# Nanobody mutations against ribonuclease P protein component 2

The target, ribonuclease P protein component 2 from a Candidatus Aenigmatarchaeota archaeon: MREKKRYIVFRIHSEQPVPYHSLKSAIIDSLLEFLGENDFAKAKPRLIKNLCNGKEGFLQTSPKWVDPCKFALALVHQVADQKIIIQTIKVAGTIKSGKLALIANKKFP

The starting nanobody, a VHH of 125 residues: DVQLVESGGGSVQAGGSLRLSCAASGKTSIIKAMGWFRQAPGKEREGVAAGRRSDGKTYYADSVKGRFTVSLDNAENTVYLQMNSLKPEDTALYYCAADSAYYGDNLDPNDYDYWGQGTQVTVSS

Modelled complex:
Amino acid sequence: MREKKRYIVFRIHSEQPVPYHSLKSAIIDSLLEFLGENDFAKAKPRLIKNLCNGKEGFLQTSPKWVDPCKFALALVHQVADQKIIIQTIKVAGTIKSGKLALIANKKFP
Amino acid sequence: DVQLVESGGGSVQAGGSLRLSCAASGKTSIIKAMGWFRQAPGKEREGVAAGRRSDGKTYYADSVKGRFTVSLDNAENTVYLQMNSLKPEDTALYYCAADSAYYGDNLDPNDYDYWGQGTQVTVSS
Repeated sequence: MREKKRYIVFRIHSEQPVPYHSLKSAIIDSLLEFLGENDFAKAKPRLIKNLCNGKEGFLQTSPKWVDPCKFALALVHQVADQKIIIQTIKVAGTIKSGKLALIANKKFP
Repeated sequence: DVQLVESGGGSVQAGGSLRLSCAASGKTSIIKAMGWFRQAPGKEREGVAAGRRSDGKTYYADSVKGRFTVSLDNAENTVYLQMNSLKPEDTALYYCAADSAYYGDNLDPNDYDYWGQGTQVTVSS
């Protein structure tokens, strides 16, 4: 009945932390360009604002749309005149699991 | 930064009408949607109506469909809410909000980055 959710957990490689509104705009524009409006509406990709800190973030979507959303994230290479790389750390079924993956990744880069 | 200033709130008898407006200033080029939210005492903030700037598509809460109309003036960076056939249940503090995203249902307050201070709407029976 209700759709399961997945969290694409990512790290941002940039010289300065990326402001949330700039990151959101760039990611959503890339998703719209890659998916088109119809598929974007089905995927319902959403950044989780309180988990985006300028260096890391979570993109929520549904299981079917994870791989297309990962590709759209990888296509973002510039935000606010700053070159960036968005690295997927994990696709998690829960926010807790995603947070643990970010901690483990920081210790063993 | 984006700043939002609401106006048009007030008191009206049931069945009456009010028109709210909200002007955006600052870095308005980043705004992709504007909308209206409301909060009654003891309740959570809920989406009322929103408009997408790129194509003018609008979204409404079921409780206001057919009574409220949201409209955007992109040249003036202003969103309006025409509220007709007002009911006492519409009494609330009405907030203008702005966002840089395109979501299929744009009435989730968590999707909006910028908020006004609110304008009170009171509907007496």

Numbering is sequential along each chain and follows no antibody scheme. Every structure and outcome here comes from structure prediction, and none from a binding experiment.

The site is mostly helical, with target R46 in a loop. The binder's CDR3 forms salt bridges from D99 to target K24, from D113 to target K24 and K49, and from D108 and D111 to target R46. Its A101 and Y103 lie against target I28. From CDR1 and CDR2, binder K32 and R52 pair with target D29 and E37. Each step mutates the best design so far, the incumbent, and is compared with it.

## The charged helix and its hydrophobic patch

What does K32R/D99W do?

Predicted affinity falls. Binder K32 in CDR1 and D99 in CDR3 form salt bridges with target D29 and K24, and the variant cannot be placed reliably. Arginine keeps its charge while tryptophan trades an acid for a bulky ring, so D99W is the likelier cause, though it is not tested alone.

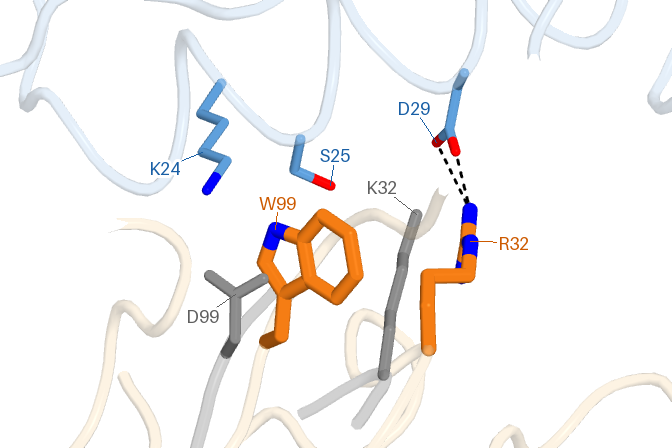
K32R/D99W near target K24, S25 and D29, with old side chains gray, new ones orange and target residues blue. Throughout, dashed lines are the polar contacts of just the one model drawn; some don't hold up in repeat predictions, and the text doesn't count them.

How does A101Q/Y103V/Y114S fare in CDR3?

It ranks worse. In the incumbent, A101 and Y103 cover target K24 and I28, Y103 also reaches target F40 and R46, and Y114 grazes target H21. A longer polar side chain at 101 and the loss of aromatic rings may all contribute to the variant's uncertain placement.

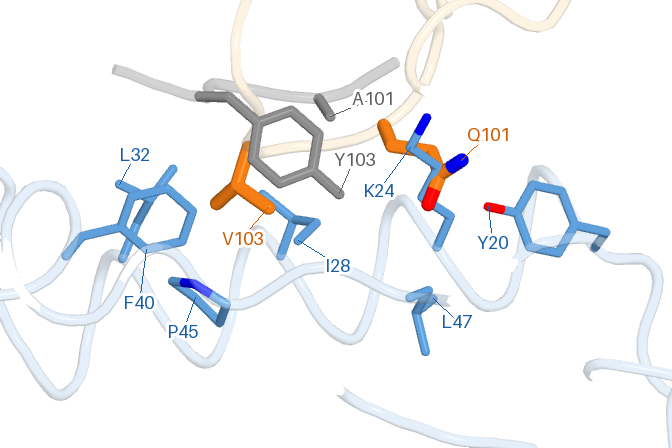
A101Q/Y103V laid onto the incumbent's pose, near target K24, I28 and F40.

What happens with D99E/Y112R/D113N, also in CDR3?

The variant is predicted to bind more weakly, and no dependable complex emerges. Binder D99 and D113 both pair with target K24, and D113 also with K49, while Y112 has no lasting contact. Lengthening one acid, neutralizing the other and adding an arginine plausibly spoils the match to these lysines.

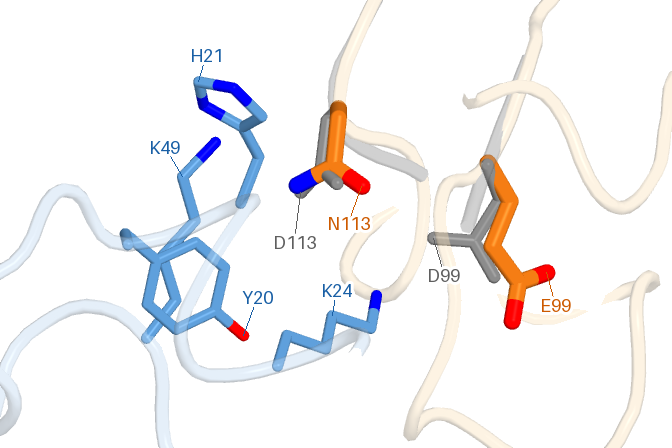
D99E/D113N laid onto the incumbent's pose, near target K24 and K49.

What is the effect of A101L/D108H in the same loop?

It is predicted to diminish binding, and the binder's position becomes unclear. Leucine may be too large for the place A101 occupies against target K24 and I28, and histidine gives up the salt bridge from D108 to target R46. Either could be responsible.

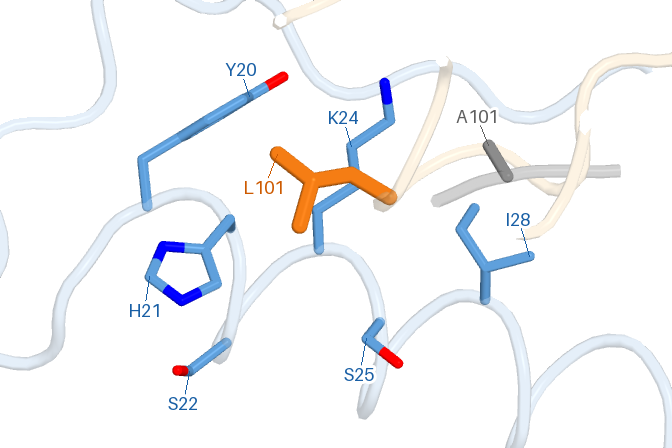
A101L laid onto the incumbent's pose, near target K24, S25 and I28.

Where does I30N/L107V lead?

Predicted affinity rises, and this becomes the incumbent. In CDR1, I30 rests against target H21, whereas N30 sits against target S25 and hydrogen-bonds to it, a natural pairing of amide and hydroxyl. Position 107 in CDR3 has no persistent contact either way. The pose shifts, bringing binder K32 against target L32 and letting binder Y103 hydrogen-bond to the backbone of target P45. The contacts point to N30, but V107 could matter through loop shape.

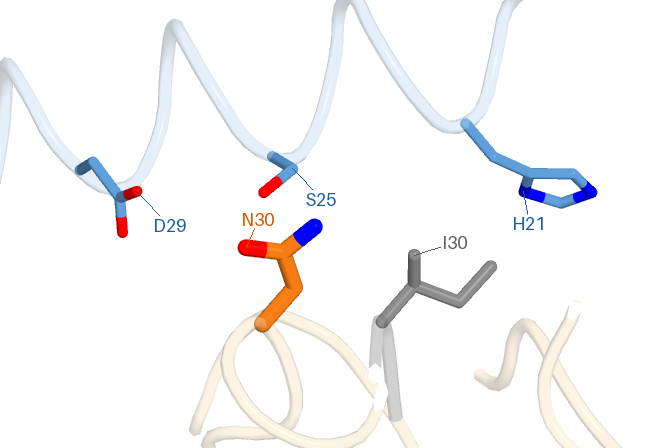
I30N near target H21, S25 and D29.

## CDR2 and CDR3 around target E37, F40 and R46

What comes of S54K/Y103K?

The pair ranks worse. S54 in CDR2 hydrogen-bonds to target E37, but K54 finds no regular partner. Y103 lies along target F40, K44, P45 and R46, whereas K103 ends up near the like charge of target K24. The pose moves: binder K32 and S100 gain hydrogen bonds, while binder N30 leaves target S25 and binder K32 leaves target L32. Repulsion and lost ring packing probably outweigh the gains.

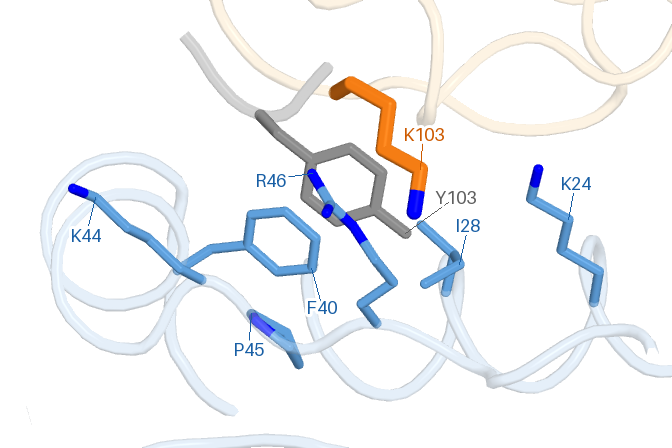
Y103K near target K24, F40, P45 and R46.

How does Y103Q/D111E compare?

Predicted affinity falls sharply, with no trustworthy placement. Glutamine lacks the flat ring that Y103 presents to target F40 and P45. D111 makes a salt bridge with target R46 and a backbone hydrogen bond to target K24, so even a slightly longer acid might fit poorly.

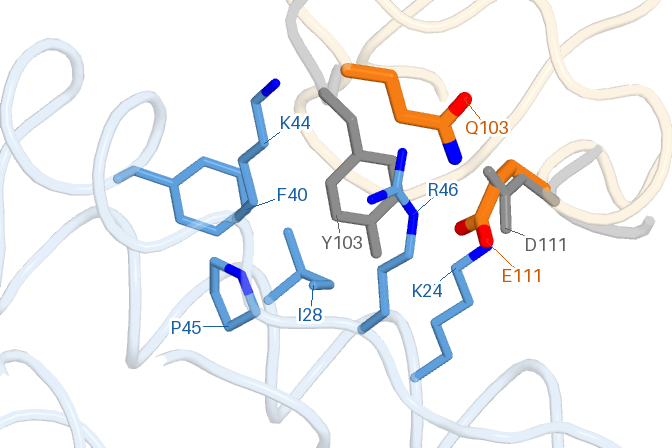
Y103Q/D111E laid onto the incumbent's pose, near target K24, F40 and R46.

What about K32L/R52M/S100G, which spans the CDRs?

It is predicted to bind far more weakly, and its position is unresolved. Leucine cannot reproduce the salt bridge from binder K32 to target D29. Methionine removes the charge of R52, now only at the fringe of target E37, and glycine removes the S100 side chain lying against target S25. Their separate effects are unknown.

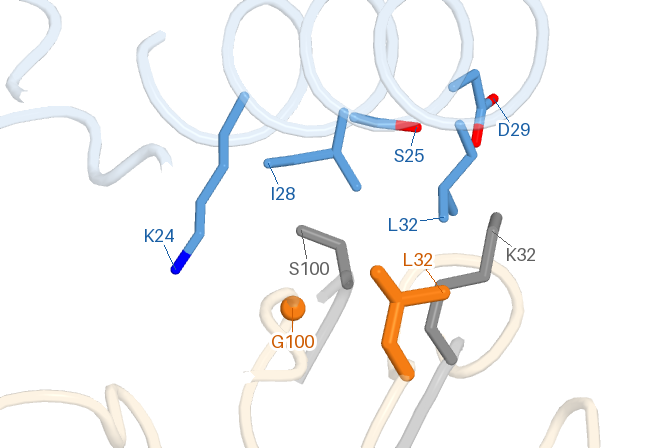
K32L/S100G near target S25, D29 and L32.

## The binder's loops along target H21 to D29

What does D113Y do by itself?

It ranks far worse. In the incumbent, D113 nestles against target H21 and K24, hydrogen-bonding to the histidine and forming a salt bridge with the lysine. Tyrosine is neutral and much larger, and with it the model finds no convincing complex. Charge, size or both could be the reason.

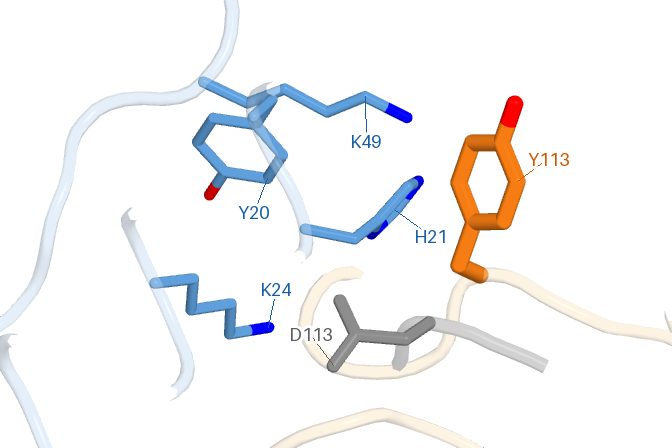
D113Y near target Y20, H21, K24 and K49.

How do the aromatic mutations D99Y/Y103W fare?

They are predicted to diminish binding greatly, leaving the placement in doubt. Y99 forfeits the salt bridge to target K24. Tryptophan keeps a ring at 103 but lacks tyrosine's hydroxyl, the likely donor to the backbone of target P45. Because D99 changes too, tryptophan cannot be judged separately.

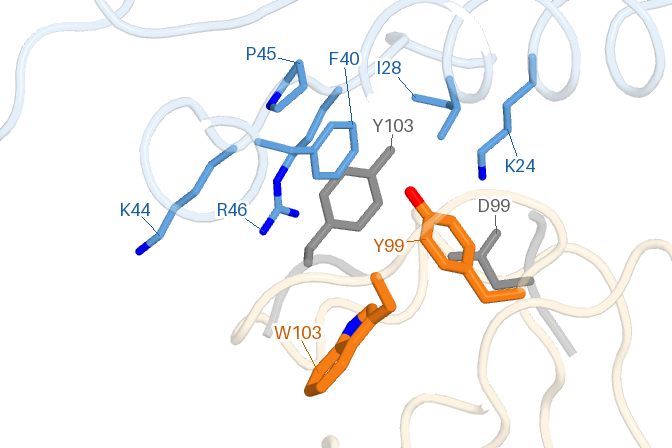
D99Y/Y103W near target K24, F40, P45 and R46.

What follows from the adjacent mutations A101N/Y102K?

Predicted affinity falls steeply, and the binder has no clear position. A101 touches target I28 and Y102 just brushes target F40. An amide and a charged amine are probably poor partners for these nonpolar side chains. Like the earlier mutations at 101, asparagine also adds bulk.

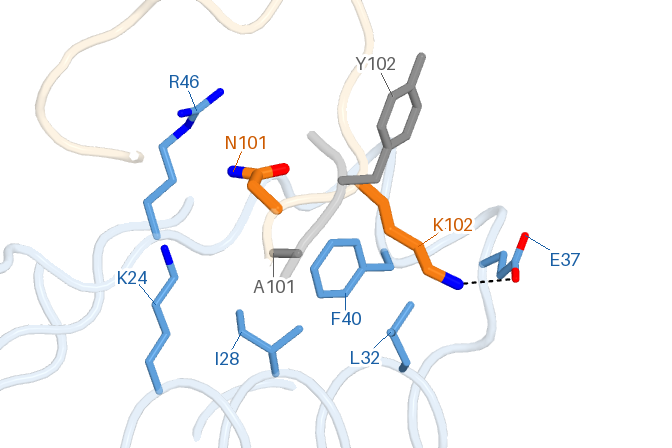
A101N/Y102K near target I28, L32 and F40.

And D99L/Y103Q/D113V?

This variant ranks far worse, with no reliable binding geometry. Nonpolar side chains replace both acids paired with target K24, and the tyrosine ring against target F40 and P45 goes too. Leaving that lysine without its counter-charges is likely to be costly.

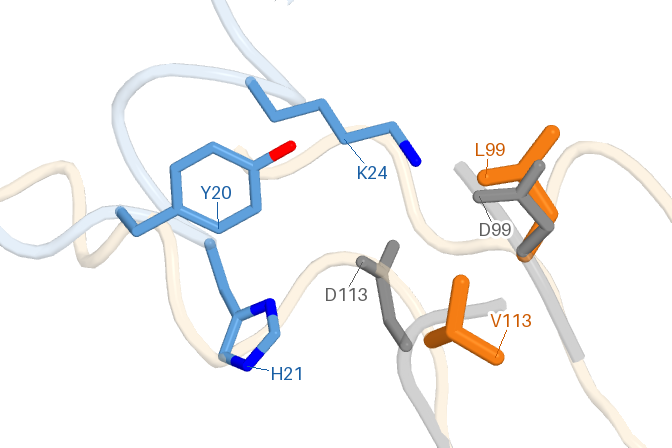
D99L/D113V laid onto the incumbent's pose, near target Y20, H21 and K24.

What does Y114G do at the end of CDR3?

It is predicted to bind much more weakly, and the pose becomes uncertain. Y114 only skims target H21, too little contact to explain the loss. The ring may support the base of the loop, which a flexible glycine would loosen.

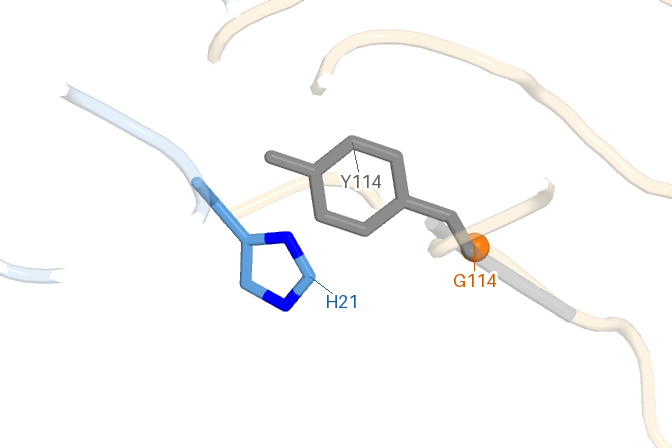
Y114G laid onto the incumbent's pose, near target H21.

How does D113Q compare with the incumbent?

Predicted affinity falls a long way, and the complex is poorly defined. Glutamine could in principle still hydrogen-bond to target H21, but it is longer than aspartate and cannot form a salt bridge with target K24. Polarity alone appears insufficient here.

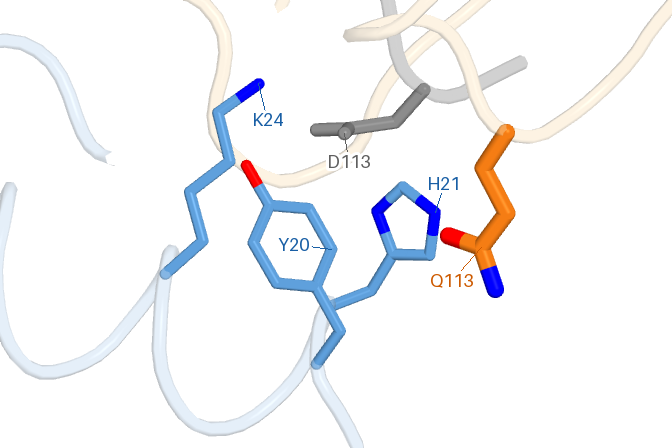
D113Q near target Y20, H21 and K24.

What happens with D113K/Y114Q?

It ranks far worse and yields no credible pose. Lysine puts a positive charge where D113 pairs with target K24, so attraction presumably turns to repulsion. Glutamine also removes the ring at the edge of target H21.

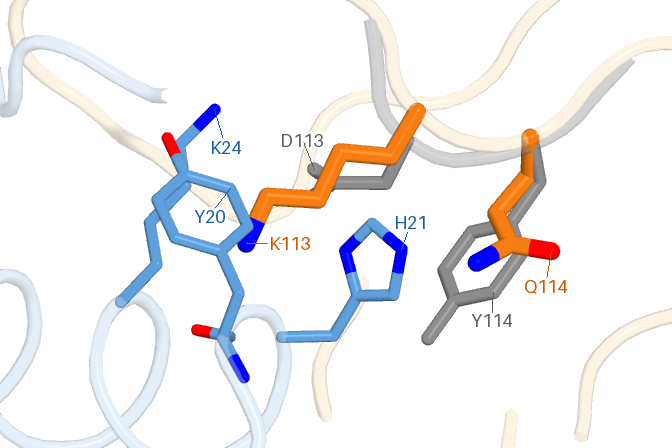
D113K/Y114Q laid onto the incumbent's pose, near target Y20, H21 and K24.

What is the effect of K32T in CDR1?

This lone mutation is predicted to diminish binding severely, and the binder cannot be located with confidence. Binder K32 pairs its charged tip with target D29 and lies against target L32. Short, neutral threonine probably does neither, which suggests that reach and charge matter.

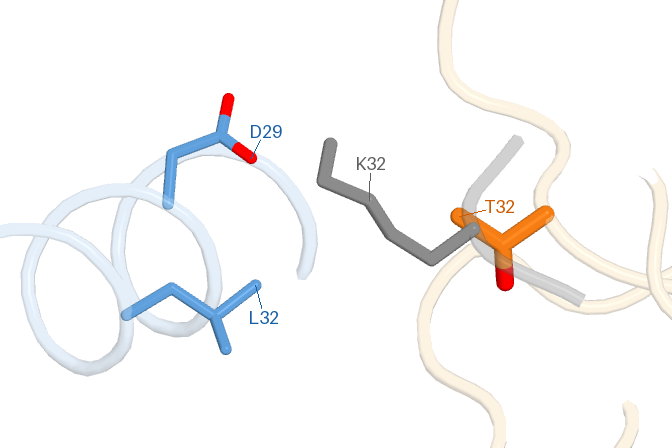
K32T near target D29 and L32.

## The middle of CDR3 and target N38 to R46

What does N106R do?

It is predicted to boost binding and becomes the incumbent. N106 has no consistent contact, but R106 stretches along target F40 and K44 and hydrogen-bonds to the backbone of target P45. These gains seem to outweigh the nearby positive charge of target R46.

The pose shifts too. Binder K57 pairs with target E37, binder K32 hydrogen-bonds to target S25, and binder S100 to the backbone of target H21. Binder N30 lets go of target S25, and binder K32 parts from target L32.

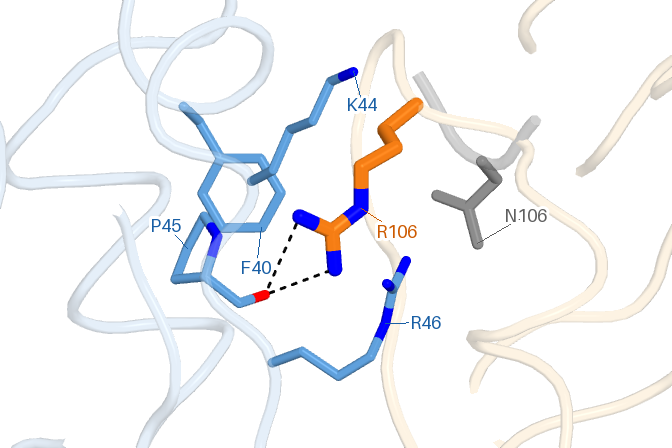
N106R near target F40, K44, P45 and R46, with the old binder laid onto the new pose.

How does R106S/N110Y/Y114S fare?

It is predicted to bind far more weakly, with no settled placement. Serine is too short to copy the reach of R106 to target F40, K44 and P45. Y114, which now lies against target H21 and hydrogen-bonds to it, loses its ring. N110 is only marginally in touch with target R46, so the part played by Y110 is unclear.

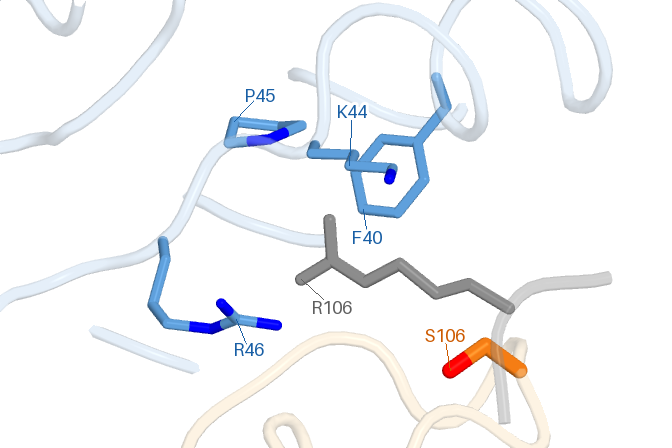
R106S laid onto the incumbent's pose, near target F40, K44, P45 and R46.

Where does D105K/P109Y/N110R lead?

Predicted affinity rises, and the mutations are kept. D105 sits near the like charge of target E37, whereas K105 hydrogen-bonds to target N38. Position 109 makes no sustained contact before or after, and R110 brings a positive charge close to target R46, which N110 only grazes. Relief of repulsion at 105 is the most plausible explanation, though no variant isolates it.

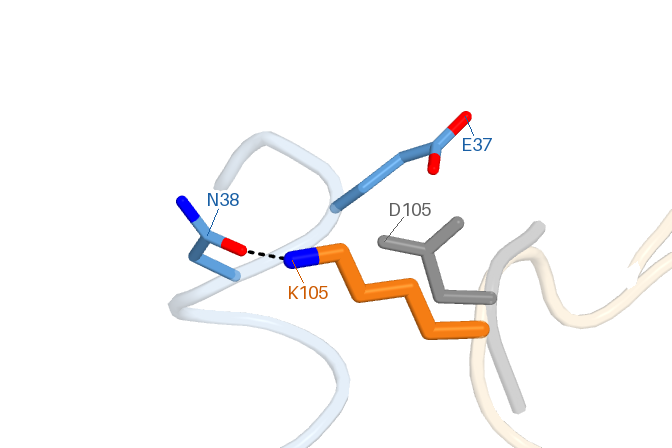
D105K near target E37 and N38.

## The interface as a whole

The best design carries I30N/D105K/N106R/L107V/P109Y/N110R. It ranks far better than the start, and its interface is predicted with confidence.

Its sequence: DVQLVESGGGSVQAGGSLRLSCAASGKTSNIKAMGWFRQAPGKEREGVAAGRRSDGKTYYADSVKGRFTVSLDNAENTVYLQMNSLKPEDTALYYCAADSAYYGKRVDYRDYDYWGQGTQVTVSS

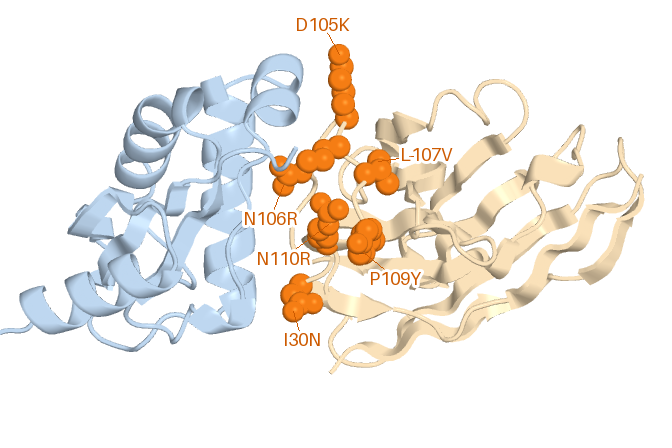
The whole final complex, with the target pale blue, the binder pale orange and side chains that differ from the start as orange spheres.

What does this target want from a binder?

The predictions favor short acids facing its basic residues: binder D99 and D113 for target K24, and binder D108 and D111 for target R46. Its acids suit lysines, with binder K32 at target D29 and binder K57 at target E37. The hydrophobic patch of target I28 and F40 favors a small residue at binder 101 and tyrosine at 103. Binder S100 and Y114 hold target H21, R106 reaches target F40 and the P45 backbone, and K105 meets target N38.

Single mutations give the firmest support to K32, R106, D113 and Y114; the other preferences rest on contacts and combined mutations. The predictions argue against neutralizing or reversing the acids at target K24, adding bulk at binder 101 and removing the rings at 103 or 114. They favor keeping that core and seeking new contacts from the binder's less engaged loop positions.